Scientist: The target is a bacterial antibiotic biosynthesis monooxygenase: MPVVVTAIFHPVEGKKDQLIEALQETMPAVHEEEGCLLYAIHDAQDGTVTMIEKWSSAEALDAHSKGSAVEALGKAVGPFISQPTTVTTMTPIAAGHAERGLL

The starting binder is a nanobody, numbered sequentially rather than by an antibody scheme: EVQLVESGGGLVQPGRSLTLSCAASGFTSSISMSGWYRQAPGKQRELVAAILDGVTTYADSVKGRFTISRDNAKNSIYLQMNSLRPEDTALYYCARLFFEGGYLTEIVWGQGTQVTVSS

Here is the predicted structure of the unmutated complex.
């Protein structure tokens, strides 16, 4: 069962570009993890940065959360984050055409 | 469980300096960052300075005036505040930031120490 995640990062004042750069640098390692179907950075209009993720299973997400790639990511982004990251784990709900109604 | 105690706040005139100290005790987690936050009346609490593995970051409003440092032997962090301005007036909090899965999941706070910059 696929799992979708949104993680909202709250940048330190004036450090959003550095946060984005740090996220970009760690992307290749995360994309190589088994079960990673989407791990994509988004620049939000409210000044935050949202990672949108899709994992093939809850087990794949769990392995990611304990892996070396995410440990490296945390160290890289940590200096640029000012508030707890807002993380929401979600189950996709299919609607209409799969290409447009299923993430 | 980590516990944080701040000290060193006070009333000072503009242009003067203060050093804040924060002693930590208790349980140590695998990944954490140390920082100083401040909250002025009627404003949101904001990060002032942070340190992780020797890498420092500063809010733009304090860069070049404030320096964060860490003494691992004393399990303590410090904030050297130079060239203080009235807008630096705030309650200053020591914080330990915990990360899990690349996400900041918890901030542990001290009780705060008041810094007032006034002529």
């Amino acid at each position: 069962m696929p799992v979708v995640v949104t993680a909202i990062f709250h940048p330190v004042e004036g450090k959003k570009d550095q946060l984005i750069e740090a996220l970009q640098e760690t992307m290749p390692a995360v994309h190589e993890e088994e079960g990673c179907l989407l791990y994509a950075i988004h620049d939000a209009q409210d000044g935050t940065v949202t990672m949108i993720e899709k994992w093939s299973s809850a087990e794949a997400l769990d392995a990611h959360s304990k892996g070396s790639a995410v440990e490296a990511l945390g160290k890289a982004v940590g200096p640029f984050i000012s508030q707890p990251t807002t993380v929401t784990t979600m189950t996709p709900i299919a609607a209409g055409h799969a290409e447009r109604g299923l993430l | 469980e980590v516990q944080l105690v701040e000290s060193g706040g006070g009333l000072v005139q503009p242009g003067r300096s203060l050093t804040l100290s924060c002693a930590a005790s208790g349980f140590t987690s695998s990944i954490s960052m140390s920082g100083w936050y401040r909250q002025a009346p009627g404003k949101q609490r904001e990060l002032v300075a942070a340190i992780l593995d020797g890498v420092t970051t500063y809010a733009d409003s304090v860069k070049g005036r404030f320096t964060i440092s860490r003494d691992n032997a004393k399990n303590s962090i410090y904030l050297q505040m130079n060239s203080l301005r009235p807008e630096d007036t705030a309650l200053y909090y020591c914080a330990r930031l915990f990360f899990e899965g690349g996400y900041l999941t918890e901030i542990v706070w001290g009780q705060g120490t008041q810094v007032t910059v006034s002529s």

Where do they meet?

Colleague: Every structure and binding outcome here is a computer prediction, not a measurement. The site spans the target's helical stretch around E71 to G78, the loop from P79 to T85, and strand residues A7, F9, E53 and V87.

In the binder's CDR3, Y103 lies against target A7, F9, T85 and V87 and hydrogen-bonds to E53. Binder L104 rests on target I81, Q83 and P84, its backbone bonded to T85. CDR1 and CDR2 cover the helix and target P79, while framework Y37 and L47 meet target S82.

Scientist: What happens with T57M in CDR2 plus F99Q, G101F and L104Q in CDR3?

Colleague: That design is predicted to bind far worse than the start, which remains the incumbent. Polar glutamines replace hydrophobic side chains that meet target G78, I81 and P84, a plausible cost. But the new pose is uncertain, and no single swap can be blamed.

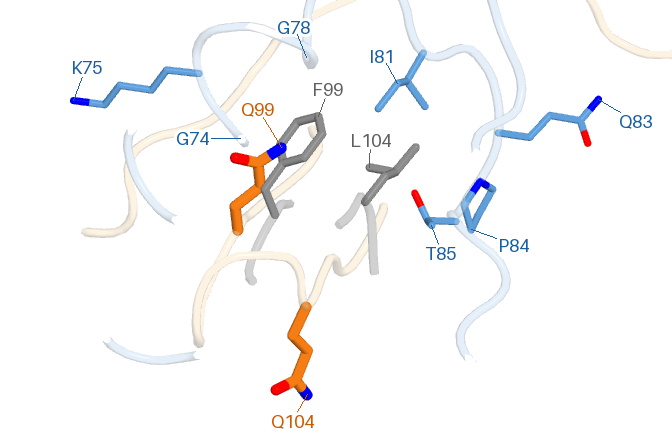
Binder L104Q and F99Q, laid onto the earlier pose near target G78, I81 and P84, with old side chains gray, new ones orange and target residues blue. In every panel, a dashed line is a polar contact in that particular model; only those that persist from model to model count as bonds in the text.

Scientist: And I107L in CDR3?

Colleague: Predicted binding is about the same, so I107 stays. Either side chain sits against target P84, suggesting that this contact tolerates a change in branching.

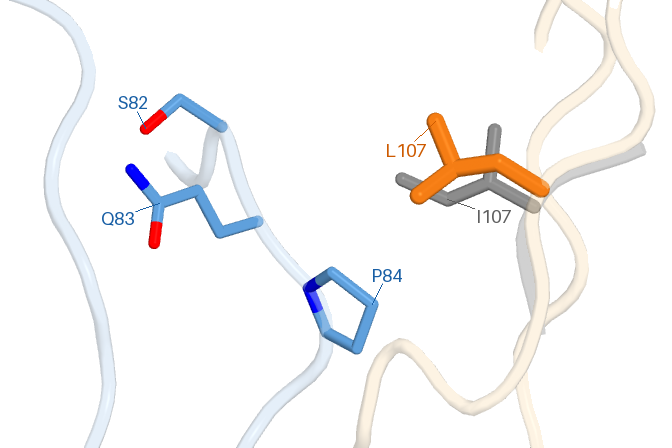
Binder I107L beside target S82, Q83 and P84.

Scientist: How about L52N in CDR2 with F98I, F99W and Y103R in CDR3?

Colleague: The calculation disfavors it, and gives no reliable pose. Arginine may be a poor substitute for the tyrosine ring on target A7, F9 and V87, even with acidic E53 nearby. The binder residues facing target K75 and G78 change too, so the cause stays open.

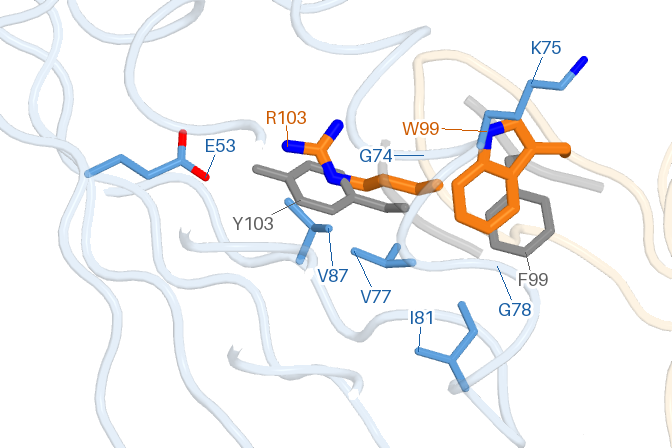
Binder Y103R and F99W with target E53, K75, G78 and V87.

Scientist: What does E100G in CDR3 do?

Colleague: It is predicted to bind better and becomes the incumbent. Neither residue keeps a contact with the target, so contacts don't explain the gain. Removing a charge or freeing the loop's backbone might help.

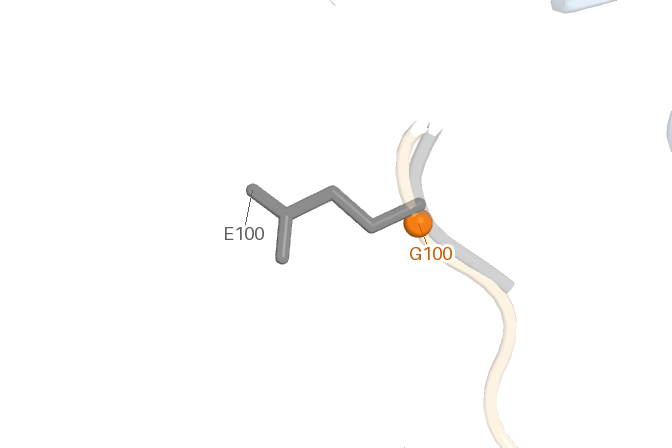
Binder E100G, with no target residue close enough to draw.

Scientist: On that background, what about I31R in CDR1, T57R in CDR2, and L97Y and L104G in CDR3?

Colleague: Predicted binding is much weaker, with no dependable pose. Glycine removes the side chain that covers target I81 and P84, and arginine replaces a threonine bonded to the backbone of target P79. Either could matter, as could the other swaps.

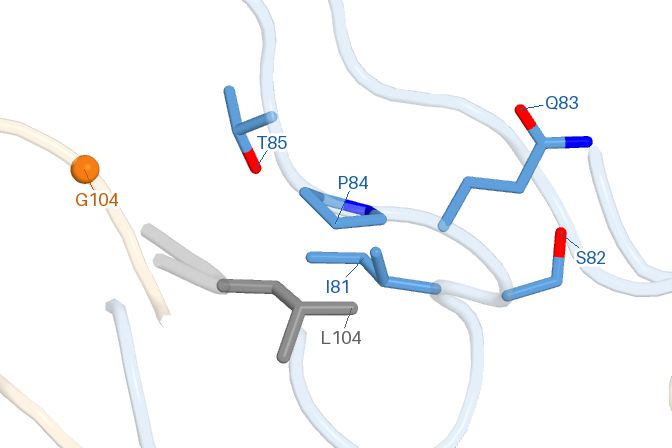
Binder L104G, laid onto the earlier pose beside target I81 through T85.

Scientist: And L97F alone, at the base of CDR3?

Colleague: It is strongly disfavored by the calculation. The leucine only grazes target I81, yet with phenylalanine the binder can't be placed reliably. A light contact apparently doesn't guarantee room for a rigid ring.

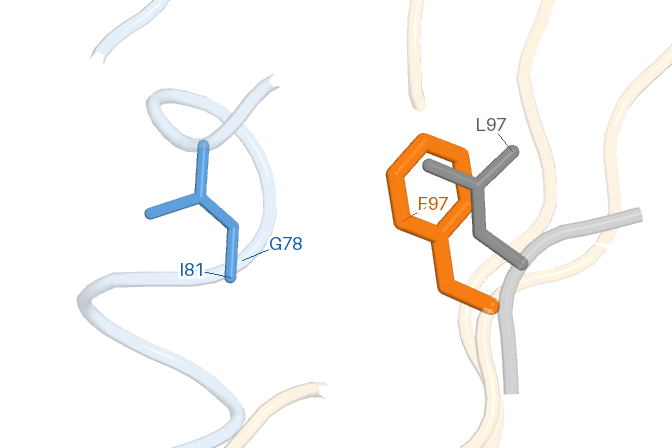
Binder L97F near target G78 and I81.

Scientist: What if L97F comes with V55F in CDR2, and F99Y and G101Q in CDR3?

Colleague: That design is predicted to bind far more weakly. In the incumbent, binder V55 and F99 touch target P79 and G78 respectively, but the new arrangement is unresolved. L97F could account for the loss by itself, so we learn little about its companions.

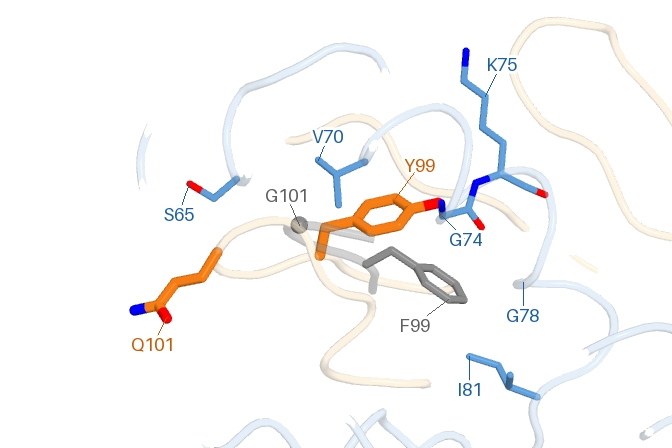
Binder F99Y and G101Q with target S65, V70, G74 and G78.

Scientist: Take D53Q, T57F and Y58M in CDR2, with L104H in CDR3.

Colleague: Predicted binding is far weaker, and the pose is uncertain. Phenylalanine lacks threonine's hydroxyl for bonding to the backbone of target P79, and histidine brings polarity toward target I81. Both are possible causes, though neither is isolated.

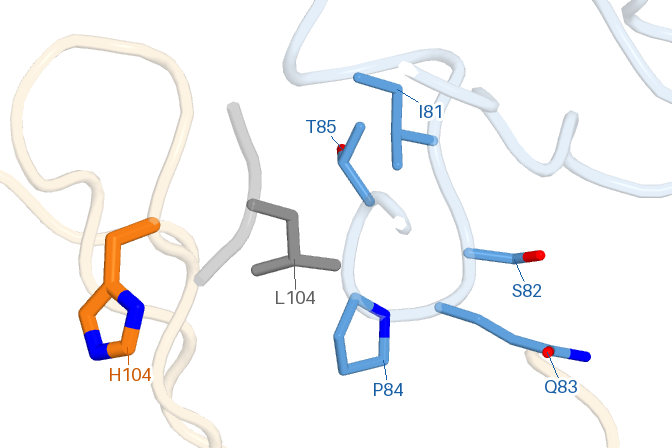
Binder L104H, laid onto the earlier pose next to target I81 through T85.

Scientist: What about G101E in CDR3?

Colleague: It is predicted to bind worse. The glycine skims target S65 and V70, whereas glutamate settles against S65. The closer contact may not repay the cost of partly burying a charge or restricting the turn.

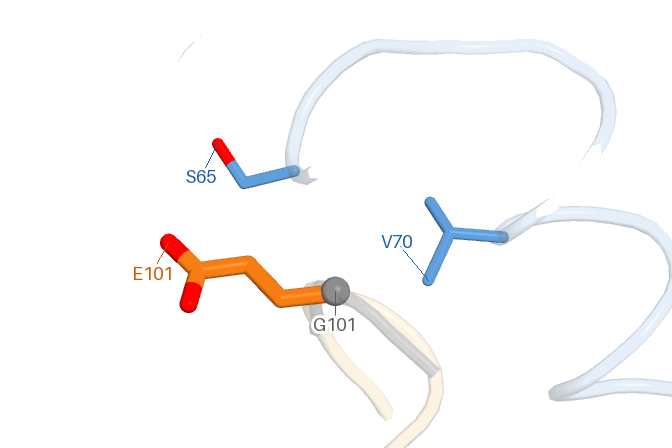
Binder G101E beside target S65 and V70.

Scientist: And I31R by itself in CDR1?

Colleague: The calculation disfavors it. The isoleucine brushes target E71, but arginine ends up near target K75, where the positive charges presumably repel. Binder T57 also loses its hydrogen bond to the backbone of target P79.

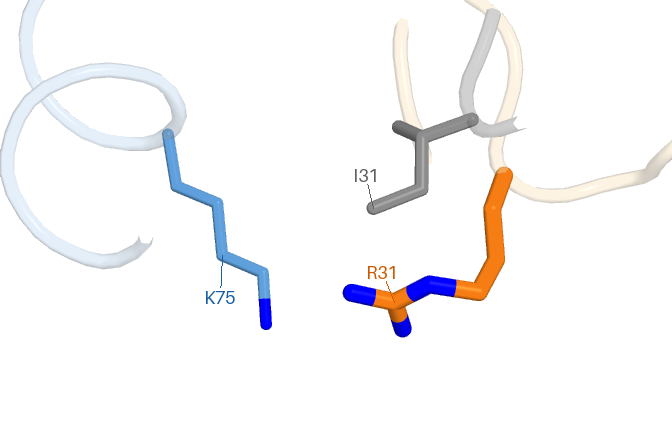
Binder I31R near target K75, with the old binder laid onto the new pose.

Scientist: How do T28I in CDR1 and G54D in CDR2 fare?

Colleague: The pair is predicted to bind more tightly, and both join E100G in the incumbent. Neither position holds a lasting target contact before or after, so the gain is unexplained and can't be assigned to either swap.

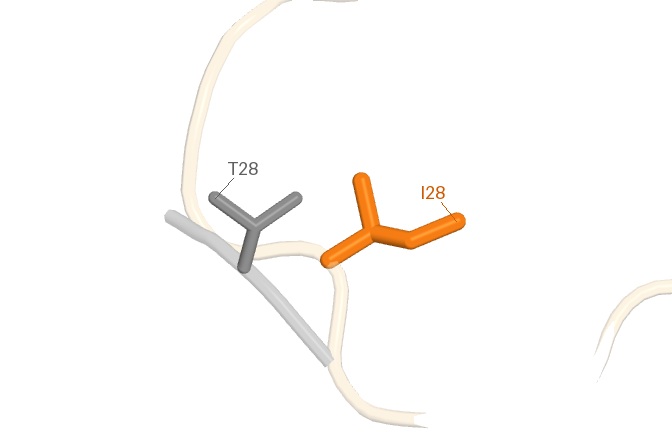
Binder T28I, with no target residue within drawing range.

Scientist: What does L97F do in this incumbent?

Colleague: It is predicted to bind much worse. Here there is a pose, and the ring grazes target I81 just as leucine does. Binder L52 and F99 gain contacts with target K75 and I81 respectively, but binder Y58 loses its backbone bond to target K15, and binder A59 and S61 let go of target E13. The added bulk may disturb how the nanobody sits.

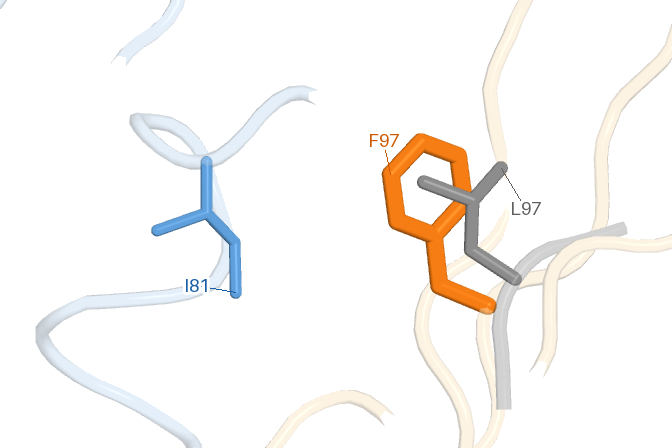
Binder L97F beside target I81.

Scientist: Consider M33W in CDR1, L52V and A59G in CDR2, and L104I in CDR3.

Colleague: Predicted binding is weaker, and the pose shifts. Tryptophan keeps methionine's contacts with target G78 and P79 and adds K75, which also forms a salt bridge with binder D53. Isoleucine keeps the backbone bonds to target T85 but drops Q83. The binder also loses A59's contact with target E13 and Y37's bond to target S82. Gains along the helix seem not to cover losses elsewhere.

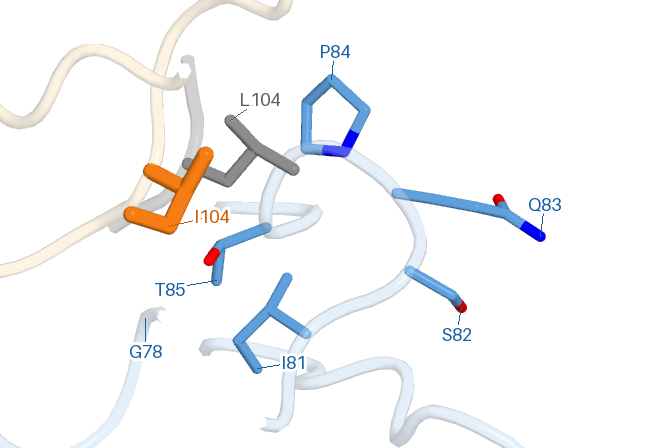
Binder L104I with target G78 and I81 through T85.

Scientist: And M33V alone in CDR1?

Colleague: It is predicted to bind more weakly. The shorter valine reaches target G78 but no longer P79. Binder T57 loses its bond to that proline's backbone, and contacts with target E13 go too. These losses apparently outweigh new contacts with target K75.

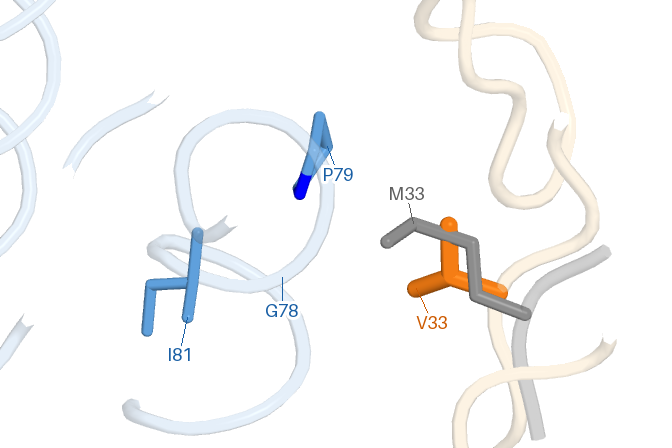
Binder M33V near target G78, P79 and I81.

Scientist: What about S32D and M33V in CDR1 with L97F and Y103F in CDR3?

Colleague: The calculation heavily disfavors that design and leaves its pose unsettled. Y103F removes the hydroxyl that can bond to target E53, but L97F and M33V are each disfavored alone, so this doesn't tell us the hydroxyl's worth.

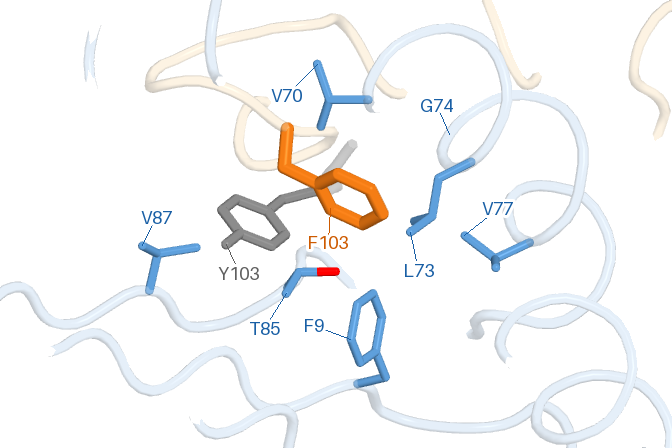
Binder Y103F among target F9, V70, T85 and V87.

Scientist: And S29P, M33V and S34M in CDR1 with E106K in CDR3?

Colleague: Predicted binding is stronger, and all four enter the incumbent. None of the new residues touches the target consistently. Elsewhere, binder R45 gains a backbone hydrogen bond to target Q83 and binder L52 meets target G78, while binder Y58 loses its bond to target K15. The effect may be indirect, through loop shape. Notice that M33V, disfavored alone, can belong to a favored combination.

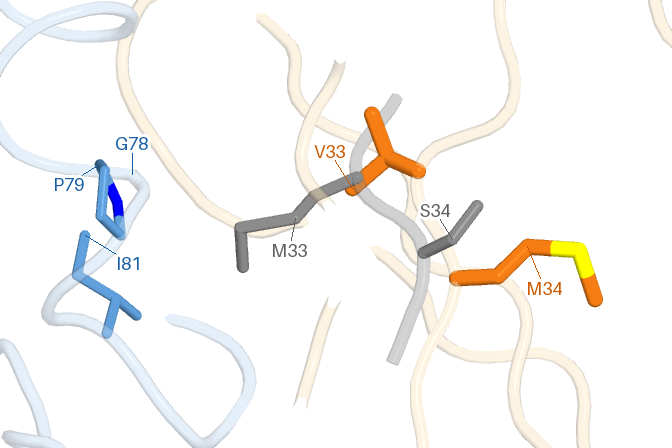
Binder M33V and S34M with target G78, P79 and I81.

Scientist: What does L104F in CDR3 do?

Colleague: It is predicted to bind more tightly and becomes the incumbent. Where leucine lies on target I81, Q83 and P84, the ring meets G74, G78 and I81, keeping the backbone pairing with T85. Glycines leave a helix surface exposed, which may suit a flat ring. The pose shifts, bringing binder I31 against target E71 and K75 and binder V33 against target G78, though some contacts go, including binder R45's bond to target Q83.

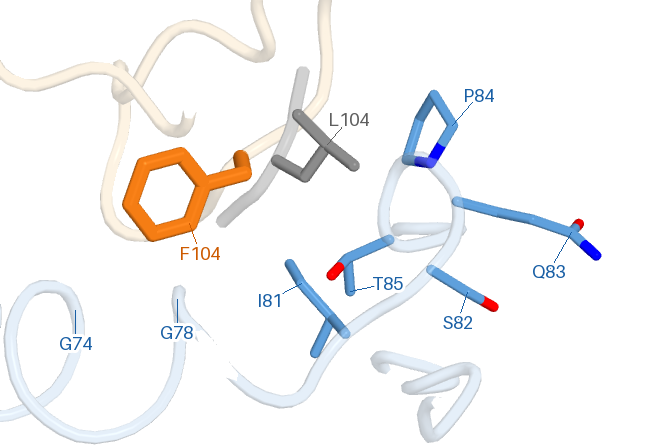
Binder L104F with target G74, G78, I81 and T85.

Scientist: How about L52F in CDR2 with G101R, Y103I and T105H in CDR3?

Colleague: It is predicted to bind far worse. Isoleucine retains target T85 and V87 but loses A7, F9 and the bond to E53. Histidine gives up threonine's contact with target V87 and only brushes P84. Binder positions 52 and 101 keep their partners, so lost coverage of the target's strands is the likeliest explanation, though no swap is isolated.

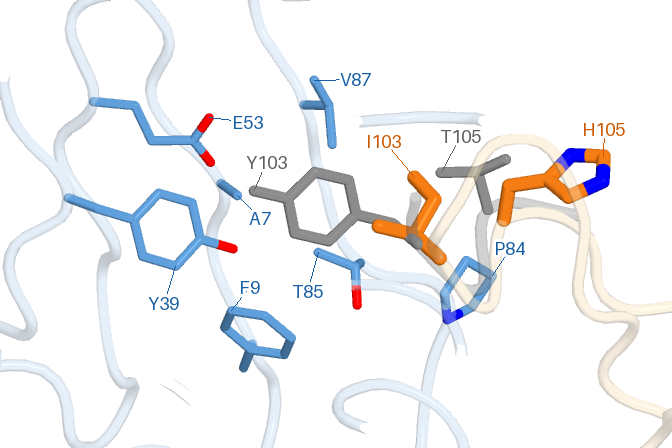
Binder Y103I and T105H with target A7, F9, E53, P84 and V87.

Scientist: And Y58E in CDR2?

Colleague: Predicted binding is essentially unchanged, so Y58 stays. Either residue makes only glancing contact with target K15, and no salt bridge appears. New backbone bonds from binder D60 and S61 to target E13 bring no clear benefit.

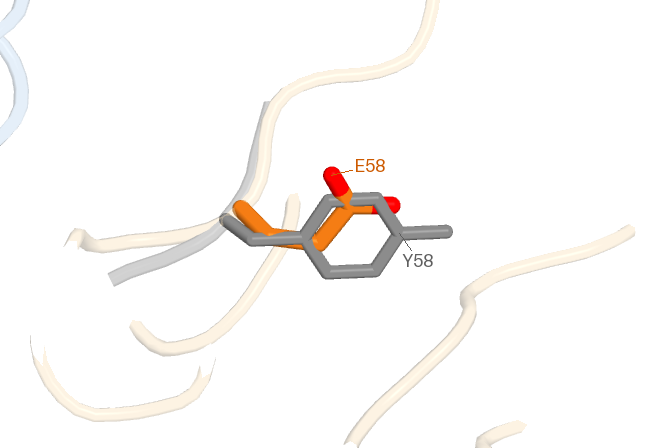
Binder Y58E, with no target residue near enough to show.

Scientist: Which design comes out best overall?

Colleague: The one carrying T28I, S29P, M33V, S34M, G54D, E100G, L104F and E106K. It is predicted to bind far better than the start, and its interface is modelled with confidence.

Its sequence is: EVQLVESGGGLVQPGRSLTLSCAASGFIPSISVMGWYRQAPGKQRELVAAILDDVTTYADSVKGRFTISRDNAKNSIYLQMNSLRPEDTALYYCARLFFGGGYFTKIVWGQGTQVTVSS

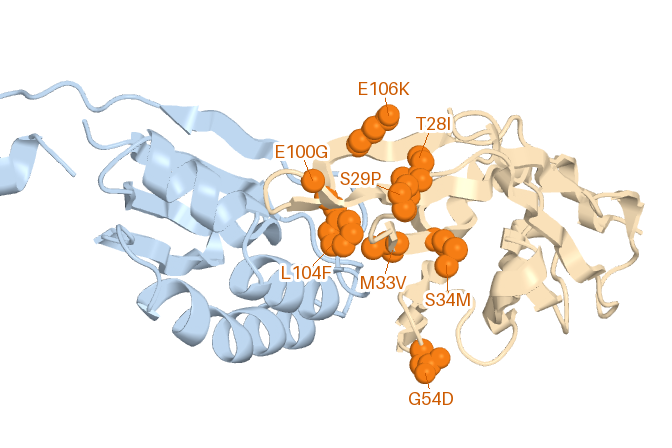
The whole final complex, with the target pale blue, the binder pale orange and side chains that differ from the start as orange spheres.

Scientist: So what does this target want from a binder?

Colleague: The predictions favor an aromatic CDR3. That means tyrosine at 103, spanning target A7, F9 and V87 and bonding to E53, and phenylalanine at 104, covering target G74, G78 and I81 with its backbone paired to T85. Binder F99 lies along the helix. Of these, only position 104 has the support of a lone swap.

Around them, the favored design has leucine at 97 against target I81, threonine at 105 against target V87, and an aliphatic residue at 107 against target P84. Hydrophobic binder residues I31, V33, L52 and V55 cover the target from E71 to P79, while binder T57 and Y37 hydrogen-bond to the target backbone at P79 and S82.

The predictions argue against phenylalanine at binder position 97, glutamate at 101 and arginine at 31. Designs that replace Y103, or put glycine or a polar residue at 104, are also disfavored, though always alongside other swaps. Several predicted gains come with changes at loop positions that don't touch the target, so those deserve attention too.